# Swapping residues in an antibody Fv against ribosomal protein bL12

The target is large ribosomal subunit protein bL12 from Burkholderia cenocepacia.

Target sequence: MAIAKEDILAAVEGMTVLELNELVKAFEEKFGVSAAAVAVAGPAGGGAAAAAEEKTEFTVVLAEAGANKVSVIKAVRELTGLGLKEAKDLVDGAPKPIKEGVDKAAAEEAKKKLEEAGAKVEVK

Starting Fv, with VH and VL each numbered sequentially: VH: EVQLVQSGAEVKKPGESLKISCKGSGYDFTYFYIGWVRQMPGKGLEWMGMIFLGNSDTRYSPSFQGQVTISADKSITTAYLQWSSLKASDTAMYYCARIPMPGSGKSDYPWGQGTLVTVSS VL: DIVMTQTPLSSPVTLGQPASISCRSSQSLLLVNGNNALSWLQQRPGQPPRLLIYKASNRASGVPDRFSGSGAGTDFTLKISRVEAEDVGVYYCMQEANFLITFGGGTKVEIK

Predicted starting complex, target first:
């Protein structure tokens, strides 16, 4: 009934490197873990785990363009550097990210610029 | 940390359907694009298209428009790539990646580990 | 579509010597904010691609300083100042100036 450890090892020895890599990936997926993540997840921070890190990267999301799409498109062009067509596509497709991976000051500046143009903005 | 984990390798026959997945974990995935890239054996990278998980806004490369379907389930932060009828020429490695917004300039976008799809008679 | 043309197709290099890879785009990648929407990817044998350079010249986190990017507009260069064995692989340029992403054809770097 139970498969012996030695039988599993023998089967693994017969595998190609590609087959073995896929077996390892299947194990990781089935059990919801990564070998690398286990190594990193050590008990680094006593007492401060819940609030140990302050967020340092933000995403500025154009949630809604509002009534004045022309002004919002202009602001998006200035913030992203995109051409008119691309900026219009972003605004028409809201909600969309406008800035990614920026610090808090840059995120708030971008938010302010978009809100002054009449948009609804979320910083994530 | 943002991670993308793809579904396992597939061995299929021509004419069969297939749906492969790319599951994100980490920060709020609903606010960025997941893109799909094909790499045929011994060949370079080909852009297939992308989806914004927040509202399923989907953009296809002209070469792949009508050839595949890109979709998402934002409740489980997962993007999908699917074929209604596979061909032998669909044999390739398929990657997903977090794609920066055009012009945003974000660094360190993760790529999934790849899903090998083999289609043979 | 923005066509990306890479040269050379193959770059055999002696260990410790420099390598240089060129990428040319059919349209300018210079955005109005002054950024060039050009990235360089490395794909080691049997691995997925990884980001090396973004915005033409900025190294991604964890990328050694022997990798440098330069160029603007339509002409871009990736340089490896001293090639190491771990640098073997295929290098791609990728443009992100619009919603239709395109790749260069790739350059294989190998030790001769």
């Amino acid at each position: 009934m139970a498969i012996a450890k030695e039988d599993i090892l023998a089967a693994v020895e017969g595998m190609t490197v590609l087959e073995l890599n896929e077996l390892v990936k299947a194990f990781e997926e089935k059990f919801g873990v990564s070998a690398a993540a286990v190594a990193v997840a050590g008990p680094a921070g006593g007492g401060a785990a819940a609030a140990a890190e302050e967020k340092t990267e933000f995403t500025v999301v154009l949630a809604e363009a509002g009534a004045n799409k022309v002004s919002v498109i202009k602001a998006v062009r200035e913030l992203t550097g995109l051409g008119l067509k691309e900026a219009k596509d972003l605004v028409d497709g809201a909600p969309k990210p406008i800035k990614e991976g920026v610090d808090k000051a840059a995120a708030e500046e971008a938010k302010k610029k978009l809100e002054e143009a009449g948009a609804k903005v979320e910083v994530k | 940390e943002v991670q993308l984990v793809q579904s396992g390798a597939e061995v299929k026959k021509p004419g069969e359907s297939l749906k492969i997945s790319c599951k994100g974990s980490g920060y709020d995935f609903t606010y960025f694009y997941i893109g799909w890239v094909r790499q045929m054996p011994g060949k370079g990278l080909e852009w297939m298209g992308m989806i914004f998980l927040g509202n399923s806004d989907t953009r296809y490369s002209p070469s792949f428009q009508g050839q595949v379907t890109i979709s998402a389930d934002k409740s489980i932060t997962t993007a999908y790539l699917q074929w209604s009828s596979l061909k032998a020429s669909d044999t390739a490695m398929y990657y997903c990646a977090r794609i920066p917004m055009p012009g945003s300039g974000k660094s360190d976008y993760p790529w999934g580990q790849g899903t090998l799809v083999t289609v043979s008679s | 579509d923005i066509v990306m043309t890479q040269t050379p197709l193959s770059s055999p290099v002696t260990l410790g010597q420099p390598a240089s890879i060129s990428c040319r785009s059919s349209q300018s990648l210079l955005l109005v904010n002054g950024n060039n929407a050009l990235s360089w990817l490395q794909q080691r044998p049997g691995q997925p691609p990884r980001l090396l350079i973004y915005k033409a010249s900025n190294r991604a986190s964890g990328v050694p300083d022997r990798f440098s990017g330069s160029g603007a507009g339509t002409d871009f260069t990736l340089k490896i100042s001293r090639v190491e064995a771990e640098d073997v692989g295929v290098y791609y340029c990728m443009q992100e100036a619009n919603f239709l992403i395109t790749f260069g054809g790739g350059t294989k770097v190998e030790i001769k």

Every structure and every effect on binding described here comes from computation rather than experiment.

## Step 1: VH P102T

VH Pro102, in CDR-H3, rests against target Leu82. What happens when threonine takes its place?

The design ranks about the same, so the starting Fv remains the parent, the design on which the next swap is made. Thr102 still meets Leu82, which suggests that this contact does not require the proline ring.

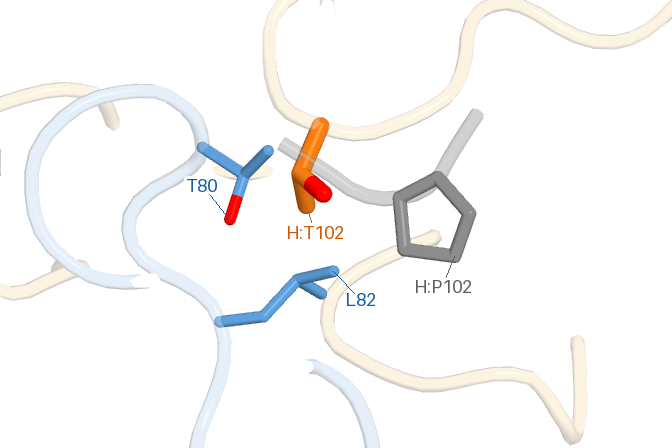
VH P102T near target Thr80 and Leu82, with the old binder overlaid on the new pose, the old side chain gray, the new one orange and target residues blue. Only one of the repeated predictions is pictured each time, with dashes for its possible hydrogen bonds; some don't hold up in repeat predictions, and the text doesn't count them.

## Step 2: VH R59Y

In CDR-H2, VH Arg59 forms a salt bridge with target Asp89 but also lies near the positive charge of target Lys96. How does a neutral tyrosine fare?

It is predicted to bind better, and R59Y joins the parent. Tyr59 only grazes Asp89 and Lys96, while VH Met101 gains contact with target Thr80 and Ile98. Since the tyrosine itself touches so little, relief of the repulsion with Lys96 may outweigh the lost salt bridge.

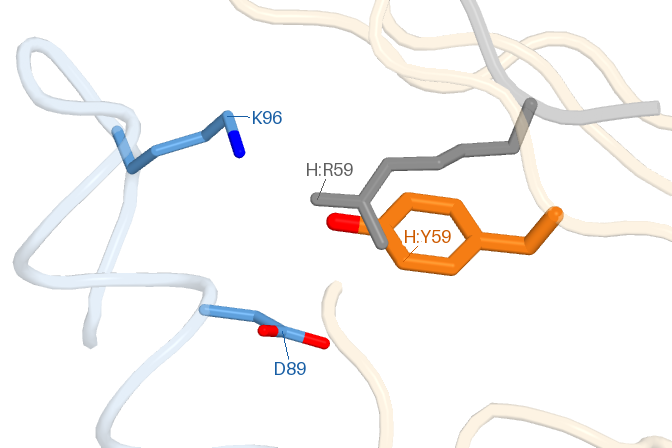
VH R59Y beside target Asp89 and Lys96.

## Step 3: VL N35D

VL Asn35, in CDR-L1, has no lasting contact with the target. Does making it an aspartate matter?

The modelled interaction gets slightly stronger, and the swap is kept. Asp35 makes no lasting contact either, but CDR-H3 adjusts: VH Pro102 settles against target Leu82, and the VH Gly103 backbone hydrogen-bonds to target Lys99. Other contacts disappear, so the small gain is probably indirect and has no clear explanation.

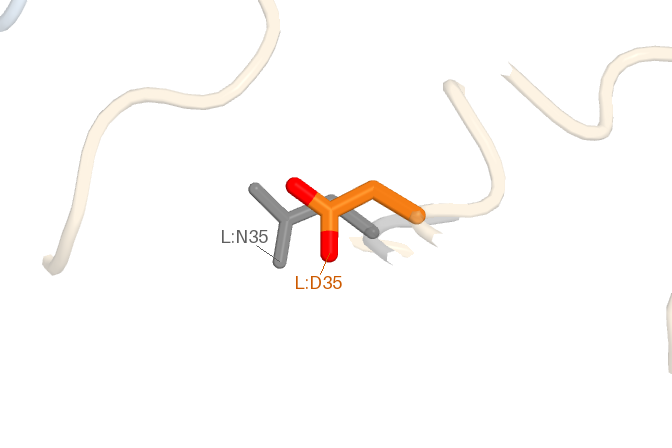
VL N35D, with no target residue near enough to draw.

## Step 4: VL V32N

VL Val32, also in CDR-L1, lies against target Gly81 in a loop. What does a polar asparagine do here?

Predicted binding is essentially unchanged, and the parent keeps valine. Asn32 stays against Gly81, and their backbones share a hydrogen bond. Meanwhile the VH Pro102 and Gly103 contacts gained in the previous step are lost, possibly cancelling any benefit.

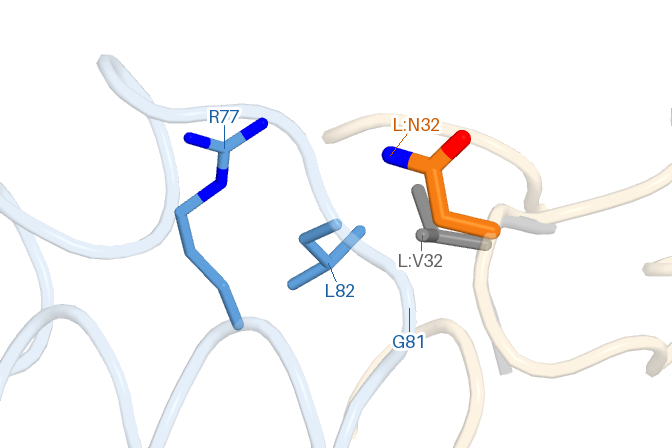
VL V32N with target Arg77, Gly81 and Leu82, the old binder superimposed on the new pose.

## Step 5: VL L100Q

VL Leu100 belongs to CDR-L3 and does not consistently touch the target. How does the design respond to glutamine?

It ranks lower, and the swap is dropped. Gln100 makes no stable target contact, while VL Phe99 loses target Leu90 and VL Asn33 loses target Gly81. The leucine may help position the loops that do reach the target.

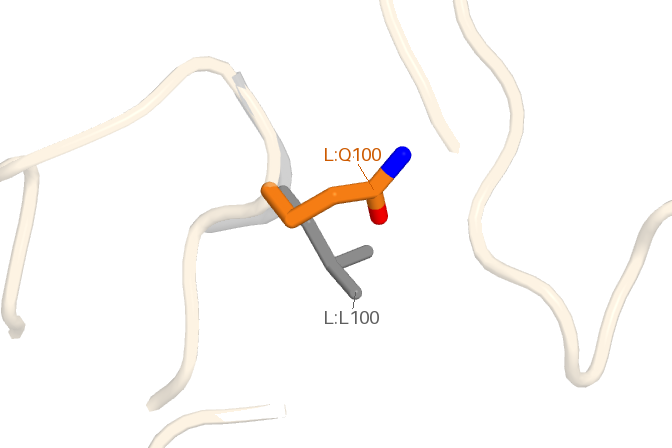
VL L100Q, with no target residue within drawing range.

## Step 6: VH Y33F and M101F

VH Tyr33, in CDR-H1, brushes target Leu90, Lys96 and Pro97. VH Met101, in CDR-H3, presses against target Leu90, Pro97 and Glu100, and its backbone hydrogen-bonds to Glu100. What follows when both become phenylalanine?

The pair is predicted to bind better, and both swaps are carried forward. Phe33 now sits firmly against Leu90 and Lys96, whereas Phe101 only skims Leu90 and Glu100. VH Phe32 gains contact with Glu100, and VH Tyr59 hydrogen-bonds to target Asp89. Losing the hydroxyl may let the ring at 33 fit better against leucine and the hydrocarbon stem of lysine, but neither swap is tested alone, so neither can take the credit.

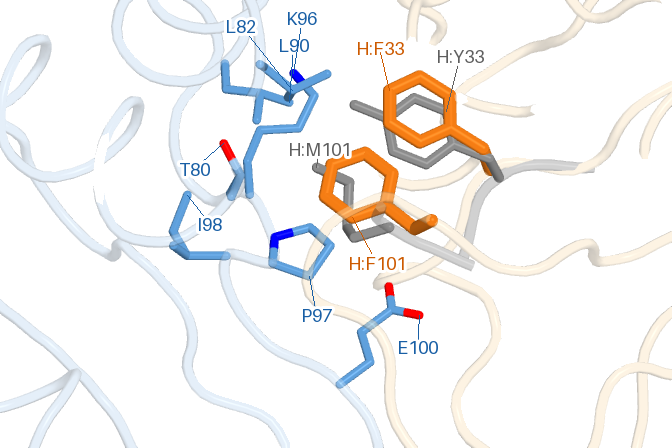
VH Y33F and M101F among target Thr80, Leu82, Leu90, Lys96, Pro97, Ile98 and Glu100.

## Step 7: VL V32Q

VL Val32 still leans on target Gly81. Does the longer glutamine make a difference?

The ranking hardly moves, and valine stays. Gln32 makes only glancing contact with target Arg77 and Gly81. Together with V32N, this suggests that the side chain here contributes little.

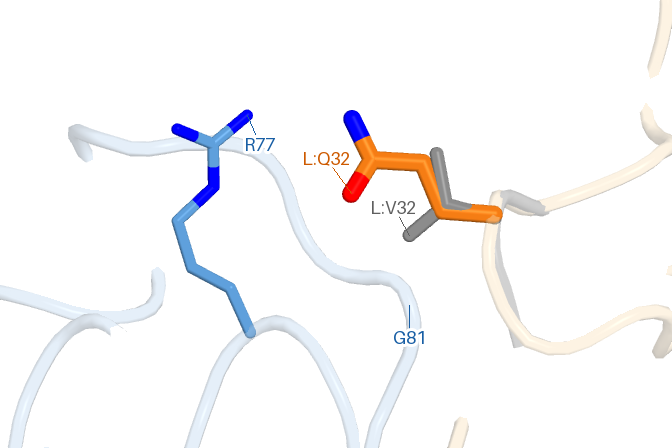
VL V32Q near target Arg77 and Gly81, with the old binder overlaid on the new pose.

## Step 8: VH F52A and S107Q

VH Phe52, in CDR-H2, covers target Lys96 and Pro97 on a strand. VH Ser107, in CDR-H3, just reaches target Glu57 and Gly101. What is the effect of shrinking the first to alanine and lengthening the second to glutamine?

The modelled interaction gets far weaker, and neither swap is kept. Ala52 touches Lys96 but no longer Pro97. Gln107 lies against target Glu100 and Gly101 and hydrogen-bonds to their backbones, yet VH Phe32 loses Glu100 and VH Tyr59 loses target Asp89. Removing the aromatic ring is a plausible cause, though the glutamine could also disturb the fit, and this step cannot separate the two.

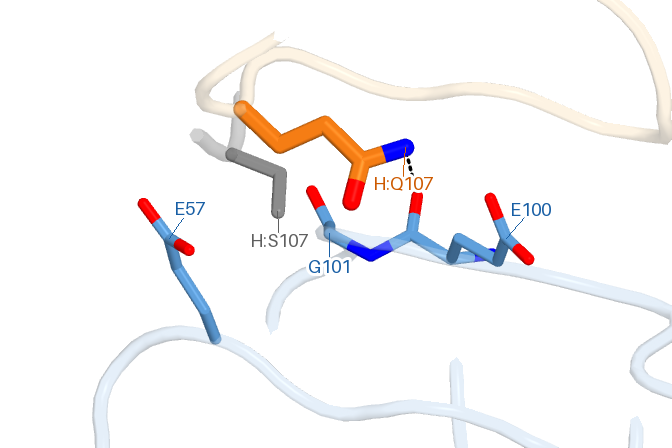
VH S107Q with target Glu57, Glu100 and Gly101.

## Step 9: VH K106H

VH Lys106, in CDR-H3, shares a backbone-to-backbone hydrogen bond with target Gly101. How does histidine compare?

It is predicted to bind about as well, so the parent is unchanged. His106 preserves the backbone bond and also touches and hydrogen-bonds to target Glu57. Losses elsewhere, including the hydrogen bond from VH Tyr59 to target Asp89, may offset that gain.

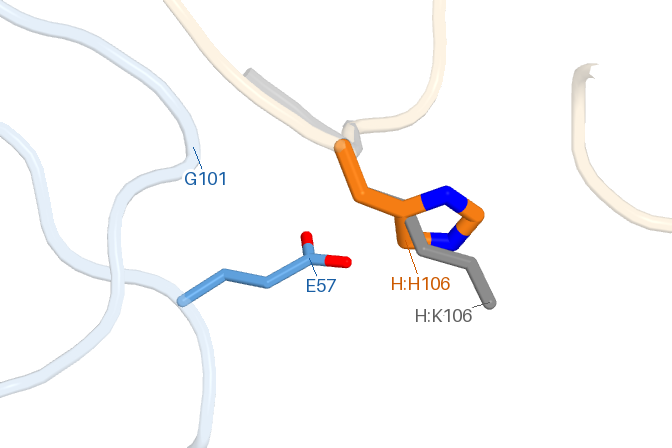
VH K106H beside target Glu57 and Gly101.

## Step 10: VH P102V and VL N33T

VH Pro102 contacts target Thr80 and Leu82. VL Asn33, in CDR-L1, hydrogen-bonds to the backbone of target Leu79 and Thr80 and rests on Thr80 and Gly81. What do valine at the first position and threonine at the second bring?

The design ranks roughly level with the parent, and both swaps are set aside. Val102 keeps the proline's contacts, while Thr33 retains only the packing against Thr80. Either the lost hydrogen bonds matter little, or new contacts, such as VH Phe101 with target Ile98, compensate.

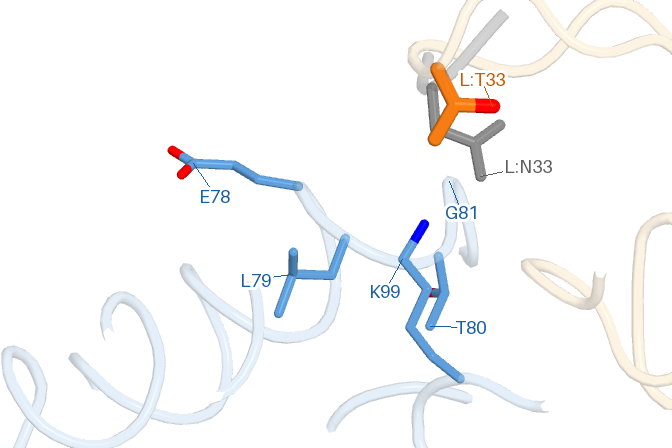
VL N33T with target Glu78, Leu79, Thr80, Gly81 and Lys99.

## Step 11: VL F99R

VL Phe99, in CDR-L3, lies against target Leu82 and the helical residues Glu86 and Leu90. How does arginine fare on this partly hydrophobic, partly acidic surface?

It is predicted to bind far worse, and phenylalanine stays. The complex cannot be modelled reliably, so there are no new contacts to interpret. A likely reason is that a flexible, charged side chain cannot replace a ring against the leucines, even with a glutamate nearby.

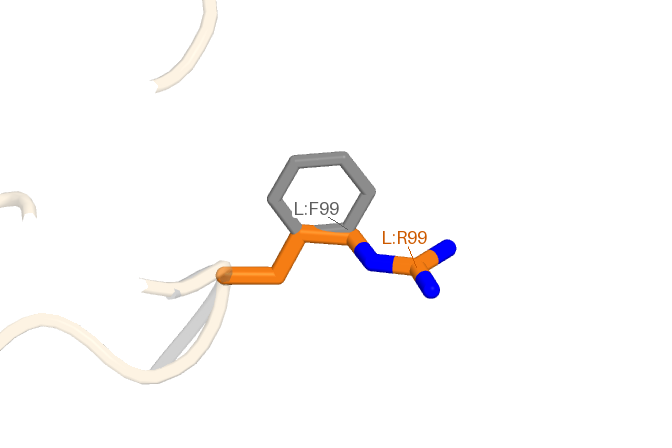
VL F99R, with the old binder superimposed on the new pose and no target residue close enough to show.

## Step 12: VH D57F

VH Asp57, in CDR-H2, touches target Lys96 and forms a salt bridge with it. What happens if it becomes phenylalanine?

The design ranks far lower and is discarded. Phe57 contacts target Asp92 and Gly93 instead of Lys96, and VH Phe33 loses its hold on target Leu90 and Lys96. The salt bridge may both attract the lysine and organize the packing around it.

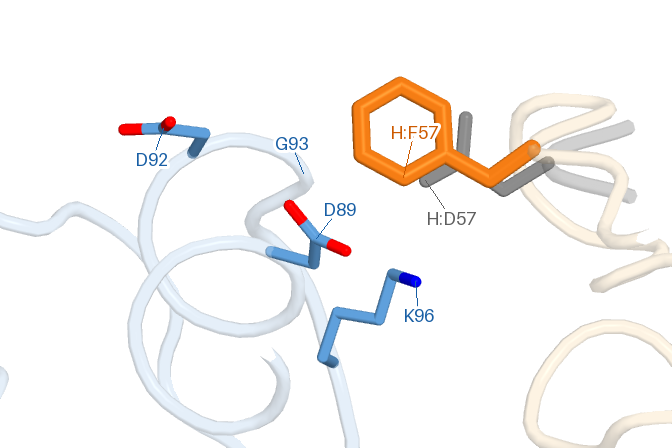
VH D57F with target Asp89, Asp92, Gly93 and Lys96.

## Step 13: VH D57W

In the parent, VH Asp57 remains paired with target Lys96. What does tryptophan, whose broad ring can stack against a lysine, do in its place?

The modelled interaction gets much weaker, so aspartate is retained. Trp57 does lie against Lys96, but it cannot form the salt bridge. Nearby hydrogen bonds, from VH Asn55 to the target Gly93 backbone and from VH Tyr59 to target Asp89, also vanish. Both swaps at 57 remove a charge and add bulk, and either change could be responsible.

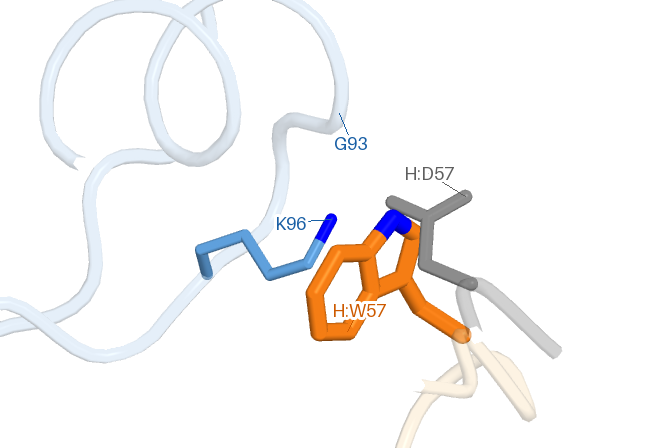
VH D57W beside target Gly93 and Lys96.

## Step 14: VH K106L

VH Lys106 meets target Gly101 through a hydrogen bond between their backbones. Does a leucine side chain change anything?

This variant is predicted to bind far worse, and the parent stands. Leu106 lies against target Glu100 and Gly101, but the backbone bond is gone. VH Phe33 also loses target Leu90, and VH Tyr59 loses target Asp89. Since histidine is tolerated, the position probably needs a polar residue that suits the acidic surroundings and preserves the backbone pairing, rather than lysine specifically.

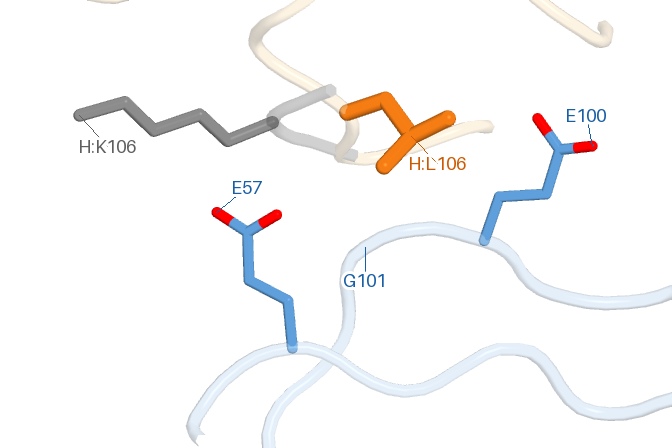
VH K106L with target Glu57, Glu100 and Gly101.

## The resulting design

The best design overall carries VH Y33F, R59Y and M101F together with VL N35D. It ranks far higher than the starting Fv, although its interface is predicted with only moderate confidence.

Final sequence: VH: EVQLVQSGAEVKKPGESLKISCKGSGYDFTYFFIGWVRQMPGKGLEWMGMIFLGNSDTYYSPSFQGQVTISADKSITTAYLQWSSLKASDTAMYYCARIPFPGSGKSDYPWGQGTLVTVSS VL: DIVMTQTPLSSPVTLGQPASISCRSSQSLLLVNGDNALSWLQQRPGQPPRLLIYKASNRASGVPDRFSGSGAGTDFTLKISRVEAEDVGVYYCMQEANFLITFGGGTKVEIK

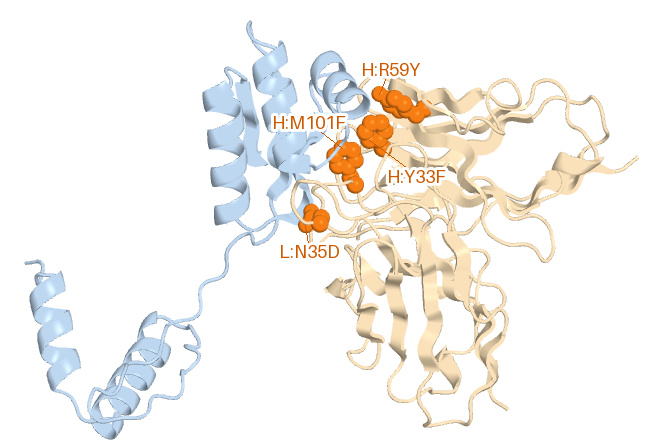
The whole final complex, with the target pale blue, the binder pale orange and the side chains that differ from the start as orange spheres.

## What this target wants from a binder

The predictions favor a small acidic residue at VH 57 paired with target Lys96, with aromatic rings around it. These are VH Phe33 against target Leu90 and Lys96, and VH Phe52 against Lys96 and Pro97, though the evidence for both, as for VH Phe101, comes from paired swaps. At VH 59, beside target Asp89, neutral tyrosine is preferred to arginine. VL 99 appears to need a hydrophobic side chain such as phenylalanine over target Leu82 and Leu90.

Along target Glu100 and Gly101, the favored model has a salt bridge from VH Arg98 and backbone pairing through VH Gly105 and Lys106, with histidine also acceptable at 106. Away from direct contact, leucine is preferred to glutamine at VL 100, and aspartate has a slight edge at VL 35. VH 102, VL 32 and VL 33 tolerate the swaps tried, without predicted gain.

The predictions argue against bulky aromatics at VH 57, arginine at VL 99, leucine at VH 106, and the combination of VH F52A with S107Q. Several of these add local contacts while established ones disappear, so a swap is best judged across the whole interface.